Q: The target is the copper binding protein CusF from Fulvimarina manganoxydans.

Target sequence: MTRRFTGRRAVLLALALLVGGAGSSSAQTRDASAAASIAVSPRDDGLTLIGKAHALTNAEGQARMIVTKTGLSGRVSTTQGGEFALAAGESADVATVGLSTSPGDRLTVDLTLTSGERVLSTSRLTIDE

Starting minibinder: MPERRFLADKDVSNELVVIDEDGYERLRLERDPETGGKELYRAAAKFDPDEALAALEIFREALEANGLDTPEVRRKVEEARRRIEAERQ

In silico complex, binder last:
Amino acid sequence: MTRRFTGRRAVLLALALLVGGAGSSSAQTRDASAAASIAVSPRDDGLTLIGKAHALTNAEGQARMIVTKTGLSGRVSTTQGGEFALAAGESADVATVGLSTSPGDRLTVDLTLTSGERVLSTSRLTIDE
Amino acid sequence: MPERRFLADKDVSNELVVIDEDGYERLRLERDPETGGKELYRAAAKFDPDEALAALEIFREALEANGLDTPEVRRKVEEARRRIEAERQ
């Protein structure tokens, strides 16, 4: 009885799986970068406050500026905002607030730029009248 | 009111923060009232030097427009610029 085995060498290749993540989509903002700034202008009885967004890379999102005034007559707070869609190097005004001030007032201005859930930049300005 | 710096006689602080995709401060720029030589510029994390220079220029322009740029502030902005430029090397 003759047995013949046609043996094949089984070469076990250790496959290193390189997973290339191409998870980019048009809705993603992971590379977005921006800077917030606050401009102040005088007015007859107070200040005009302008929130600005400056795109460091292409950036889209929302701006929210919160102005709080505290003085002898109490505390006043107002919120303004807007949307922005800017190419790298572009800037836009995204909020404008005018308010009256008196000596002794403290002003706090907080500007936040967001894209989706991500905070891109904040700016704060405080002024003791 | 043309050339007057209308905030010059007030206590004013100003800050600008750029935040990375993980939520950490990428760059922090601060100006406090001159009472004890507060730091104007602090690098909080590694940052793209070109973005850092752009943010610094935005901050410098905001200080100038608001009348907050004293000679000492201008010098500290220049020091910050040179530190960032050195990181590009």
């Amino acid at each position: 009885m003759t047995r013949r085995f046609t043996g094949r060498r089984a070469v076990l290749l250790a496959l290193a799986l390189l997973v290339g993540g191409a998870g980019s989509s048009s809705a993603q903002t992971r590379d977005a970068s921006a800077a917030a700034s606050i401009a102040v202008s005088p007015r007859d009885d107070g200040l005009t406050l302008i929130g600005k967004a400056h795109a460091l890379t292409n950036a889209e999102g929302q701006a929210r500026m919160i102005v709080t005034k505290t003085g002898l007559s109490g505390r006043v707070s107002t919120t303004q905002g807007g949307e922005f869609a800017l190419a790298a190097g572009e800037s836009a005004d995204v909020a404008t607030v005018g308010l009256s001030t008196s000596p002794g007032d403290r002003l706090t201005v907080d500007l936040t730029l967001t894209s989706g859930e991500r905070v891109l930049s904040t700016s704060r300005l405080t002024i003791d009248e | 009111m043309p050339e007057r710096r209308f905030l010059a006689d007030k206590d004013v602080s100003n800050e600008l923060v750029v935040i990375d995709e993980d939520g950490y401060e990428r760059l922090r720029l601060e100006r406090d009232p001159e009472t004890g030589g507060k730091e104007l510029y602090r690098a909080a994390a590694k940052f793209d030097p070109d973005e850092a220079l752009a943010a610094l220029e935005i901050f410098r322009e905001a200080l100038e427009a608001n009348g907050l740029d004293t000679p000492e502030v201008r010098r500290k902005v220049e020091e910050a610029r040179r530190r960032i430029e050195a990181e590009r090397q």

All structures and binding outcomes here are computed predictions, not laboratory measurements.

Tell me if Asp11Lys in the binder compromises binding.

A: It doesn't; it strengthens predicted binding, and this candidate becomes the working design. Binder Asp11 sits in a loop and forms a backbone hydrogen bond with target Asp128, placing like charges close together. Lysine keeps that bond, so the gain probably comes from removing the repulsion.

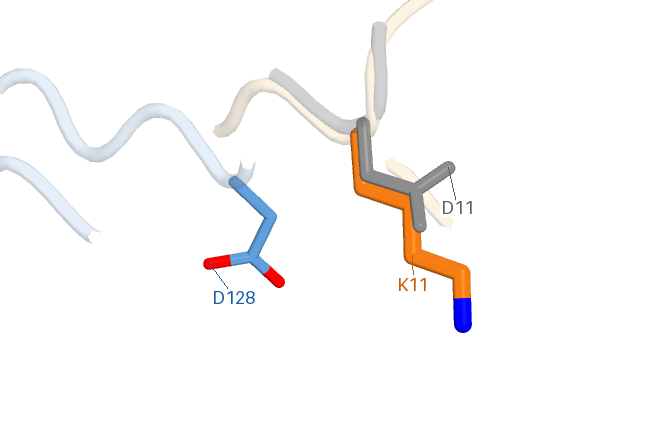
Asp11Lys beside target Asp128, with the old side chain gray, the new one orange and the target blue. These views use one predicted model apiece and draw its polar contacts as dashes; some don't hold up in repeat predictions, and the text doesn't count them.

Q: Does the candidate with Arg5Lys, Lys10Arg, Val12Ile and Ile19Gln show enhanced affinity over the working design?

A: No, predicted affinity is diminished. Binder position 5 makes no lasting contact either way, Arg10 preserves the salt bridge to target Glu129, and Ile12 adds contact with target Leu125. On the binder's first strand, Gln19 trades a hydrogen bond with target Arg118 for one with Ser121, while binder Leu7 loses target Ile127. Those losses may matter, but no single replacement can be blamed.

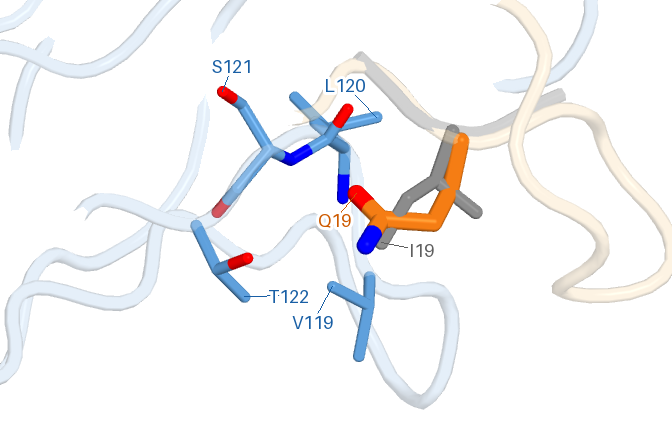
Ile19Gln beside target Val119, Leu120, Ser121 and Thr122.

Q: Determine whether Leu7Phe retains, exceeds or falls short of the working design's binding.

A: It falls far short in the prediction, with no reliable bound arrangement. The binder's loop residue Leu7 nestles against target Val40 and Ile127. Phenylalanine is also hydrophobic, so the likely problem is fitting its larger, rigid ring there.

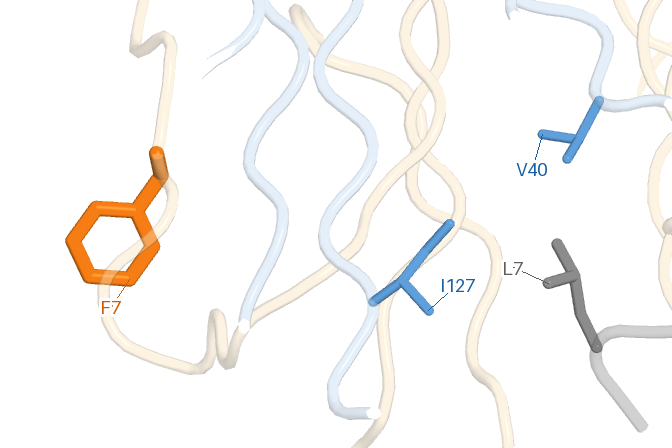
Leu7Phe overlaid on the earlier pose, with target Val40 and Ile127.

Q: Tell me if Lys10Glu, Leu16Glu and Ile19Asp compromise binding.

A: Yes, predicted binding is severely compromised. The binder shifts position, and none of the new residues holds a contact. Its Lys10 had paired with target Glu129, Leu16 with Ala35 and Ala36, and Ile19 with Val119. Carboxylates plausibly suit neither that acidic partner nor those nonpolar ones.

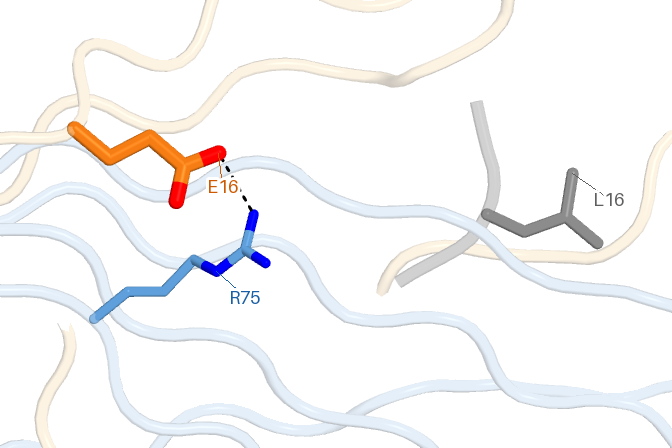
Leu16Glu near target Arg75, with the old binder overlaid on the new pose.

Q: Does combining Phe6Glu, Val12Ala, Glu15Leu and Ile19Met enhance affinity?

A: No, computed affinity is comparable, so the working design stays. Binder Glu6 gives up target Pro42, and Ala12 only grazes target Ile127. Leu15 and Met19, however, keep their backbone pairing with target Arg124 and Leu120. Such bonds need no particular side chain, which may explain the tolerance.

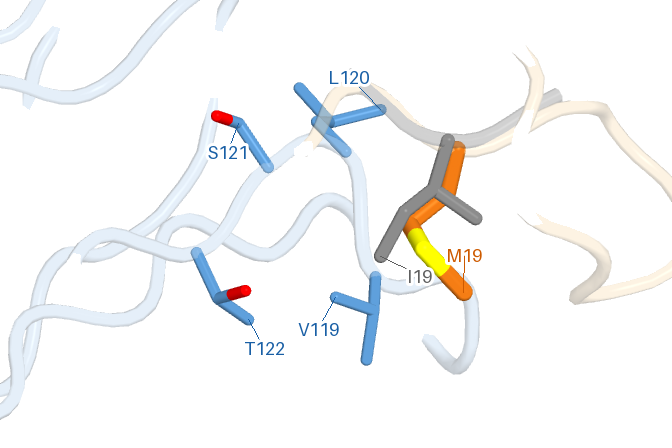
Ile19Met beside target Val119, Leu120, Ser121 and Thr122.

Q: With Asn14Leu, Glu51Leu and Ile58Val, is binding retained, exceeded or reduced?

A: It is predicted to be retained, and nothing is carried forward. Binder Leu14 lies against target Leu125, as asparagine did. On the binder's first helix, Leu51 adds target Thr57 and Val58 adds Ala35. Losses elsewhere, including binder Arg26's hydrogen bond to target Ser33, may offset these additions.

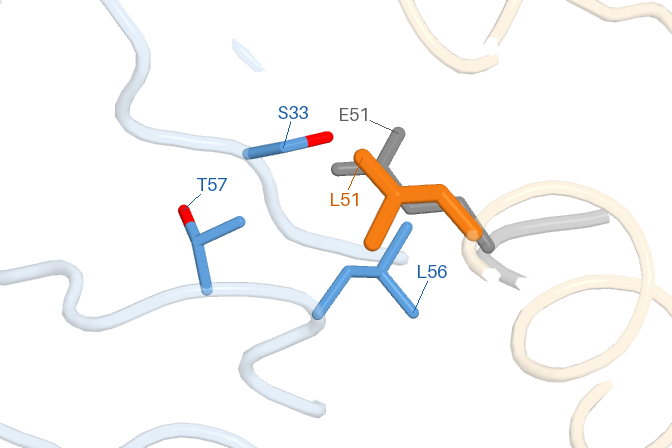
Glu51Leu with target Ser33, Leu56 and Thr57.

Q: Tell me if Val12Thr, Val17Ala, Glu51Lys and Ala65Leu compromise binding.

A: Yes, badly: no convincing complex is predicted. Binder Val12 had touched target Ile127, Val17 had paired with Thr122, and Glu51 had rested on Leu56, while Ala65 had no regular partner. Alanine favors strands less than valine and could loosen the pairing, but the cause is unresolved.

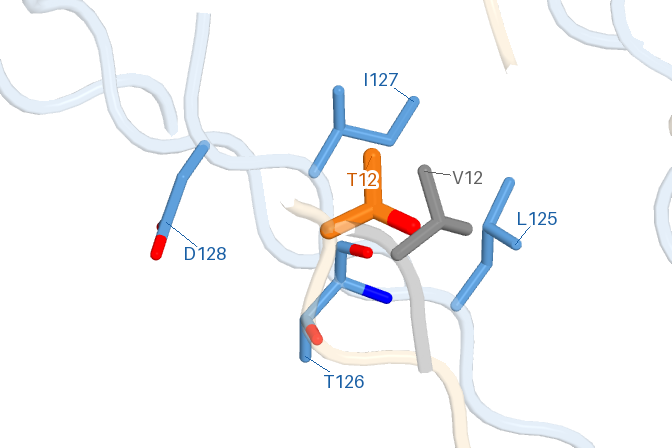
Val12Thr overlaid on the earlier pose, with target Leu125 through Asp128.

Q: Does the candidate with Asn14Leu, Ile19Arg and Ala65Glu show enhanced affinity?

A: Yes, predicted affinity is enhanced, and this becomes the working design. Binder Leu14 and Arg19 keep their predecessors' contacts around target Leu125 and Val119. On the helix, Glu65 reaches where alanine could not, touching target Ala39 and forming a salt bridge with Lys52. That charge pair is an appealing explanation, though its contribution is not isolated.

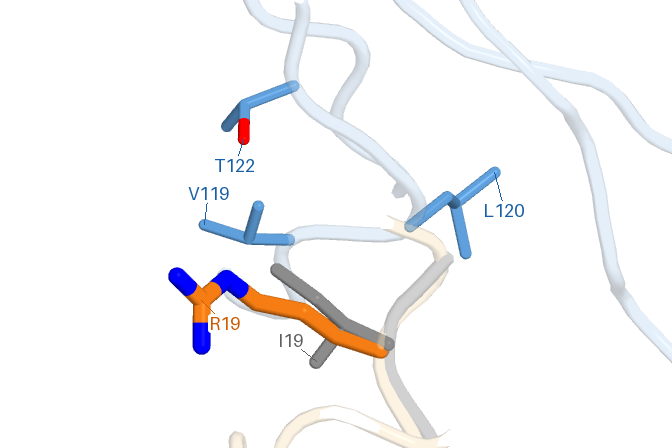
Ile19Arg with target Val119, Leu120 and Thr122.

Q: Determine how Ser13Phe, Leu14Asp and Asn66Val compare with the working design.

A: They fall far short in predicted binding, and the binder docks differently. Its residue 13 leaves target Thr126 for Ser37 and Ile38, and Asp14 now hydrogen bonds to Thr126, suggesting a slipped strand. Val66 also lacks the amide through which asparagine bonded to the backbone of target Ile38 and Val40.

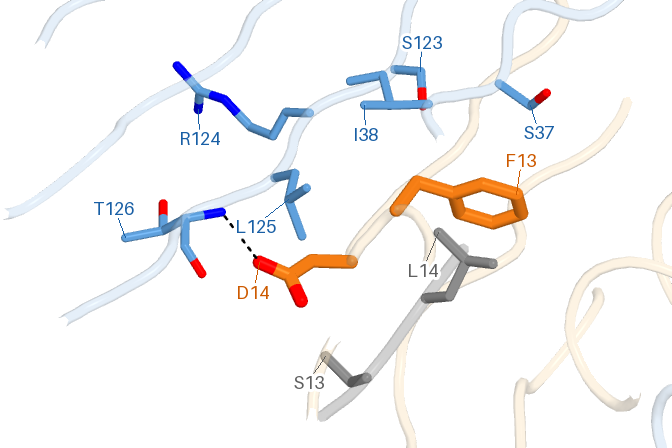
Ser13Phe and Leu14Asp with target Ser37, Ile38 and Ser123 through Thr126, the old binder overlaid on the new pose.

Q: Tell me if Ser13Trp, Val17Ile, Arg26Phe and Ala54Ser compromise binding.

A: Yes, predicted binding drops sharply, and the pose changes. Binder positions 13 and 17 lose their pairing with target Thr126 and Thr122. Phe26 removes a like charge near target Arg118 but finds no partner, and Ser54, like alanine, just brushes target Leu56. An aromatic ring at 13 is again a suspect, though unproven.

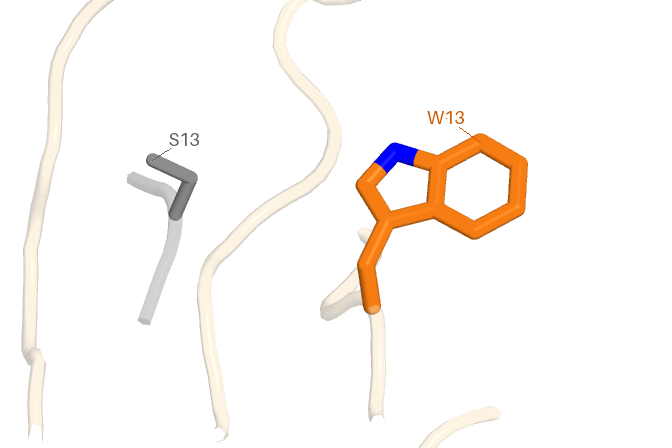
Ser13Trp with the old binder overlaid on the new pose and no target residue close enough to draw.

Q: Do Phe6Arg, Leu16Pro, Val17Asp and Val77Ile enhance affinity?

A: No, predicted affinity is greatly diminished, with no dependable pose. Binder Phe6 had covered target Val40, Pro42 and Leu47, whereas Val77 had no steady contact. Positions 16 and 17 lie mid-strand, opposite target Ala36 and Thr122. Proline lacks a backbone NH and aspartate is a poor strand former, so that strand may be disrupted.

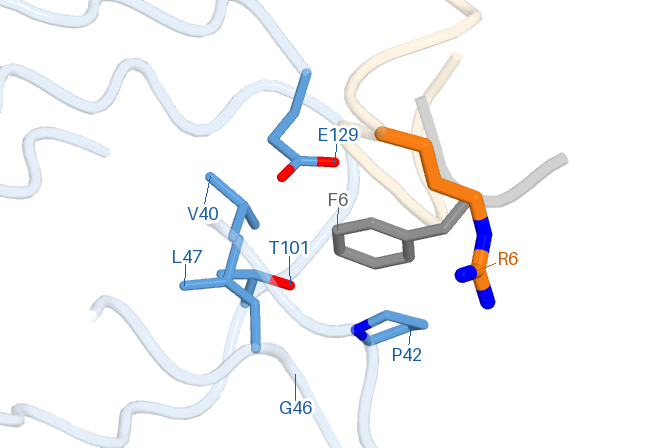
Phe6Arg overlaid on the earlier pose, near target Val40, Pro42 and Leu47.

Q: Determine whether Phe6Val alone retains, exceeds or falls short of current binding.

A: It retains predicted binding and is not adopted. The smaller side chain keeps target Pro42 but no longer reaches Val40 or Leu47, so the ring's wider coverage appears dispensable.

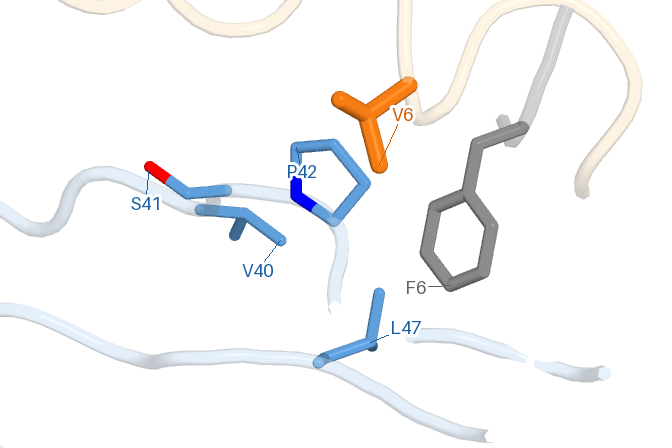
Phe6Val with target Val40, Ser41, Pro42 and Leu47, the old binder overlaid on the new pose.

Q: Tell me if Phe6Met, Ser13Leu, Asp20Lys and Ile58Asp compromise binding.

A: Yes, heavily; the prediction finds no trustworthy complex. Binder Phe6 and Ser13 had met target Pro42 and Thr126. Lys20 would bring positive charge near target Arg118, and Asp58 replaces a hydrophobic contact with target His54. Either could hurt, but their effects cannot be separated.

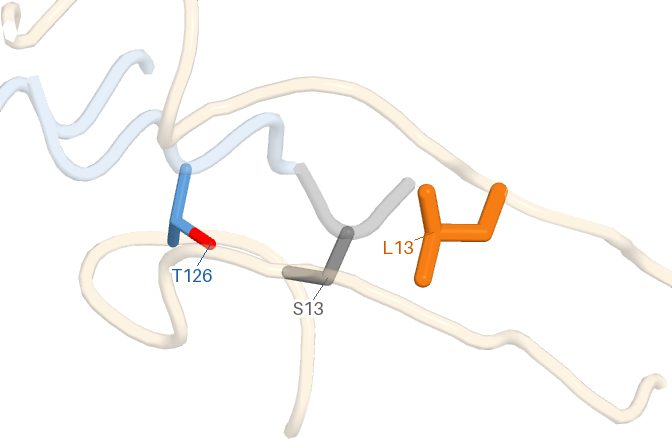
Ser13Leu overlaid on the earlier pose, beside target Thr126.

Q: Does Phe47Met show enhanced affinity?

A: No, modelled affinity is comparable, and the working design stands. Neither side chain at this binder loop position engages the target. Target Ser33 merely switches its hydrogen bond from binder Glu51 to Arg26.

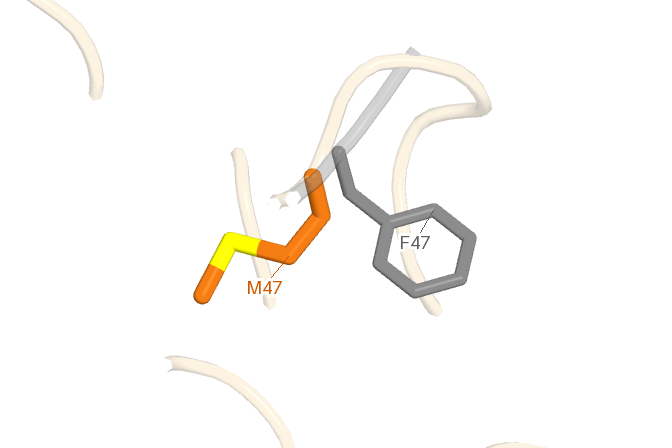
Phe47Met, with no target residue close enough to draw.

Q: Determine whether Glu51Leu alone retains, exceeds or falls short of current binding.

A: It retains it in the prediction, so Glu51 stays. Leucine still leans on target Leu56 but cannot hydrogen bond to Ser33. That bond seems to add little, or a more hydrophobic contact compensates.

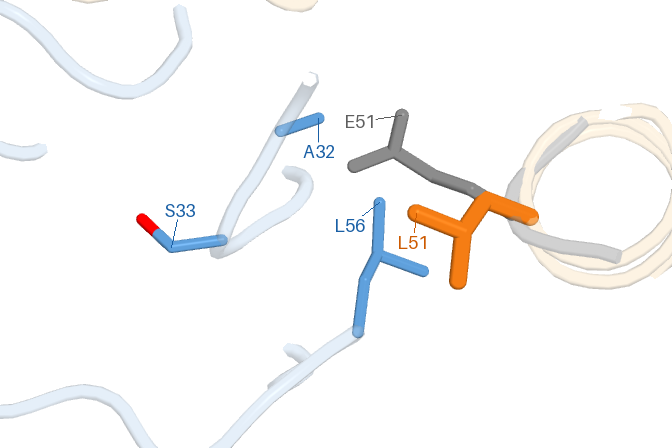
Glu51Leu with target Ala32, Ser33 and Leu56.

Q: Tell me if Arg19Tyr compromises binding.

A: No, predicted binding is intact, though the candidate is not kept. Tyrosine preserves the backbone pairing with target Leu120, drops the bond to Arg118, and spreads toward Thr122, gaining a hydrogen bond there. The extra contact brings no clear benefit, and arginine's charge appears unnecessary.

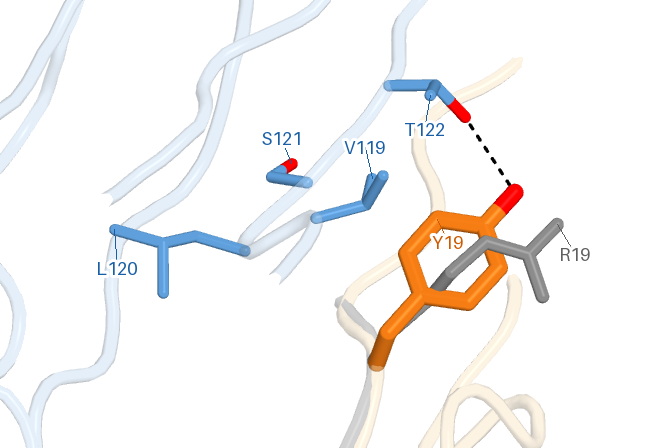
Arg19Tyr beside target Val119, Leu120, Ser121 and Thr122.

Q: Does the candidate with Lys10Glu, Leu16Lys and Glu65Phe show enhanced affinity?

A: No, predicted affinity is far lower, and no credible pose emerges. The replacements remove the partners of target Glu129 and Lys52 in their salt bridges, and put a charge where binder Leu16 met target Ala35 and Ala36. Any of these could contribute.

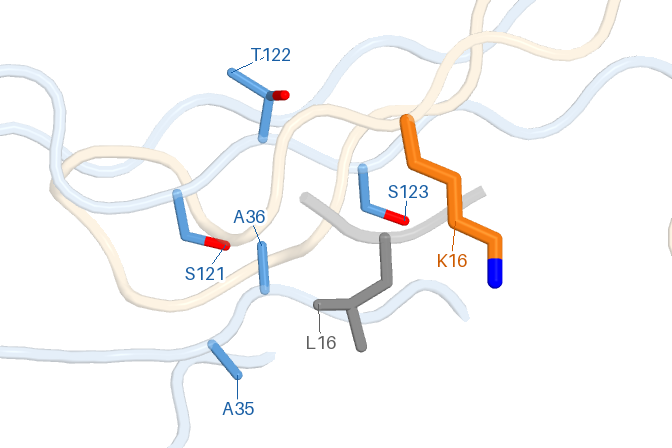
Leu16Lys overlaid on the earlier pose, with target Ala35, Ala36 and Ser121 through Ser123.

Q: Determine how Met1Asn, Arg4Asn, Phe6Val and Phe47Met compare with the working design.

A: They exceed its predicted binding, and this becomes the working design. Binder Asn4 hydrogen bonds to the backbone of target Val40, where arginine had no lasting contact. Val6 touches target Val40 and Pro42 but not Leu47, while positions 1 and 47 remain unengaged. Phe6Val and Phe47Met were each neutral alone, which points toward Asn4, although Asn1 or the combination could matter.

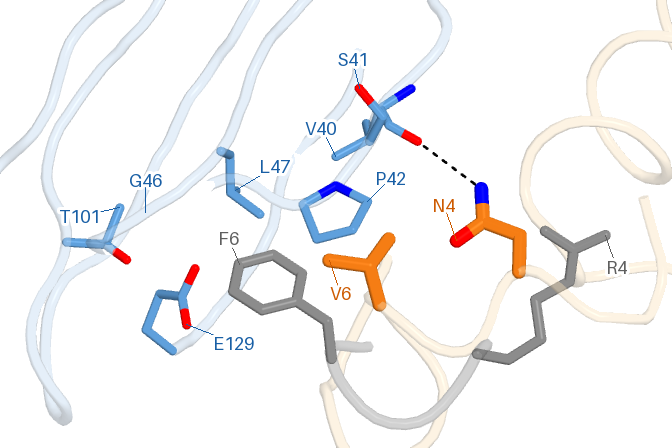
Phe6Val and Arg4Asn near target Val40, Ser41, Pro42 and Leu47.

Q: Tell me if Val6Met, Ser13Leu and Glu15Lys compromise binding.

A: No, computed binding is intact but no better, so the working design remains. Binder Met6 trades target Val40 for Ser41 and Leu47. Leu13 and Lys15 keep their backbone pairing with target Thr126 and Arg124. This suggests that Met6 and Leu13 were not by themselves responsible for the earlier collapse alongside Asp20Lys and Ile58Asp.

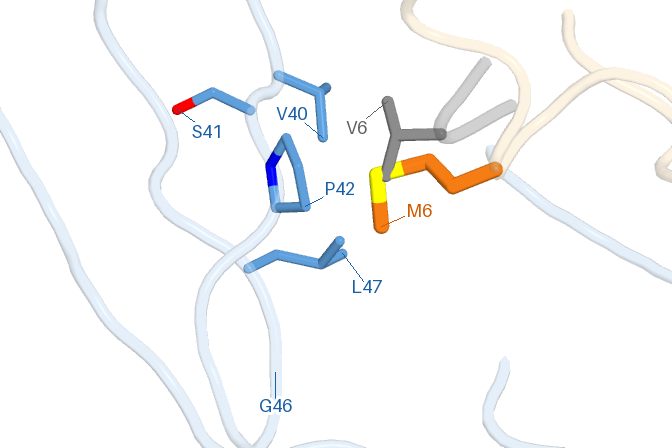
Val6Met near target Val40, Ser41, Pro42 and Leu47.

Q: Which design is best overall?

A: The one carrying Met1Asn, Arg4Asn, Phe6Val, Asp11Lys, Asn14Leu, Ile19Arg, Phe47Met and Ala65Glu. It is predicted to bind far better than the start, with a confidently modelled interface.

Final sequence: NPENRVLADKKVSLELVVRDEDGYERLRLERDPETGGKELYRAAAKMDPDEALAALEIFREALEENGLDTPEVRRKVEEARRRIEAERQ

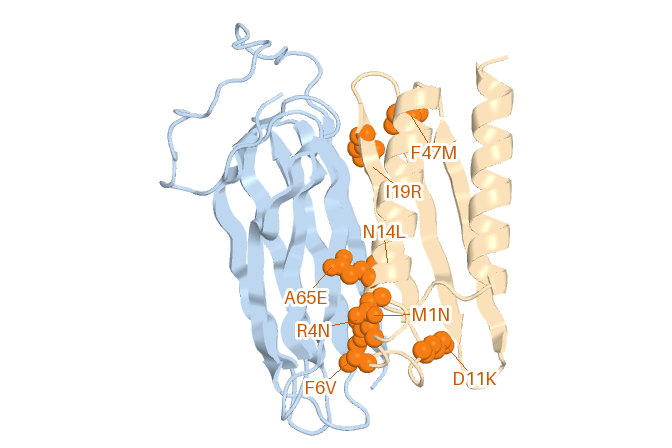
The final complex, target pale blue and binder pale orange, with side chains that differ from the start as orange spheres.

Q: What does this target want from a binder?

A: The predictions favor a binder strand whose backbone pairs, through positions 11, 13, 15, 17 and 19, with the target from Asp128 back to Leu120. Side chains at 15 and 19 can vary, and 13 accepts serine or leucine.

They also favor complementary charges: binder Lys10 by target Glu129, lysine rather than aspartate at 11 by Asp128, and Glu65 by Lys52. Aliphatic side chains suit the nonpolar contacts, with binder Leu7 on target Val40 and Ile127, Leu14 on Leu125, Leu16 on Ala36, and Ile58 on Ala35 and His54. Asparagines at binder positions 4 and 66 supply hydrogen bonds to the target backbone around Val40.

The clearest thing to avoid is phenylalanine at binder position 7. On weaker evidence, from combined replacements, the predictions also disfavor glutamate at 10, aromatic rings at 13, charge or proline at 16, replacing Val17, and aspartate at 14, 19 or 58.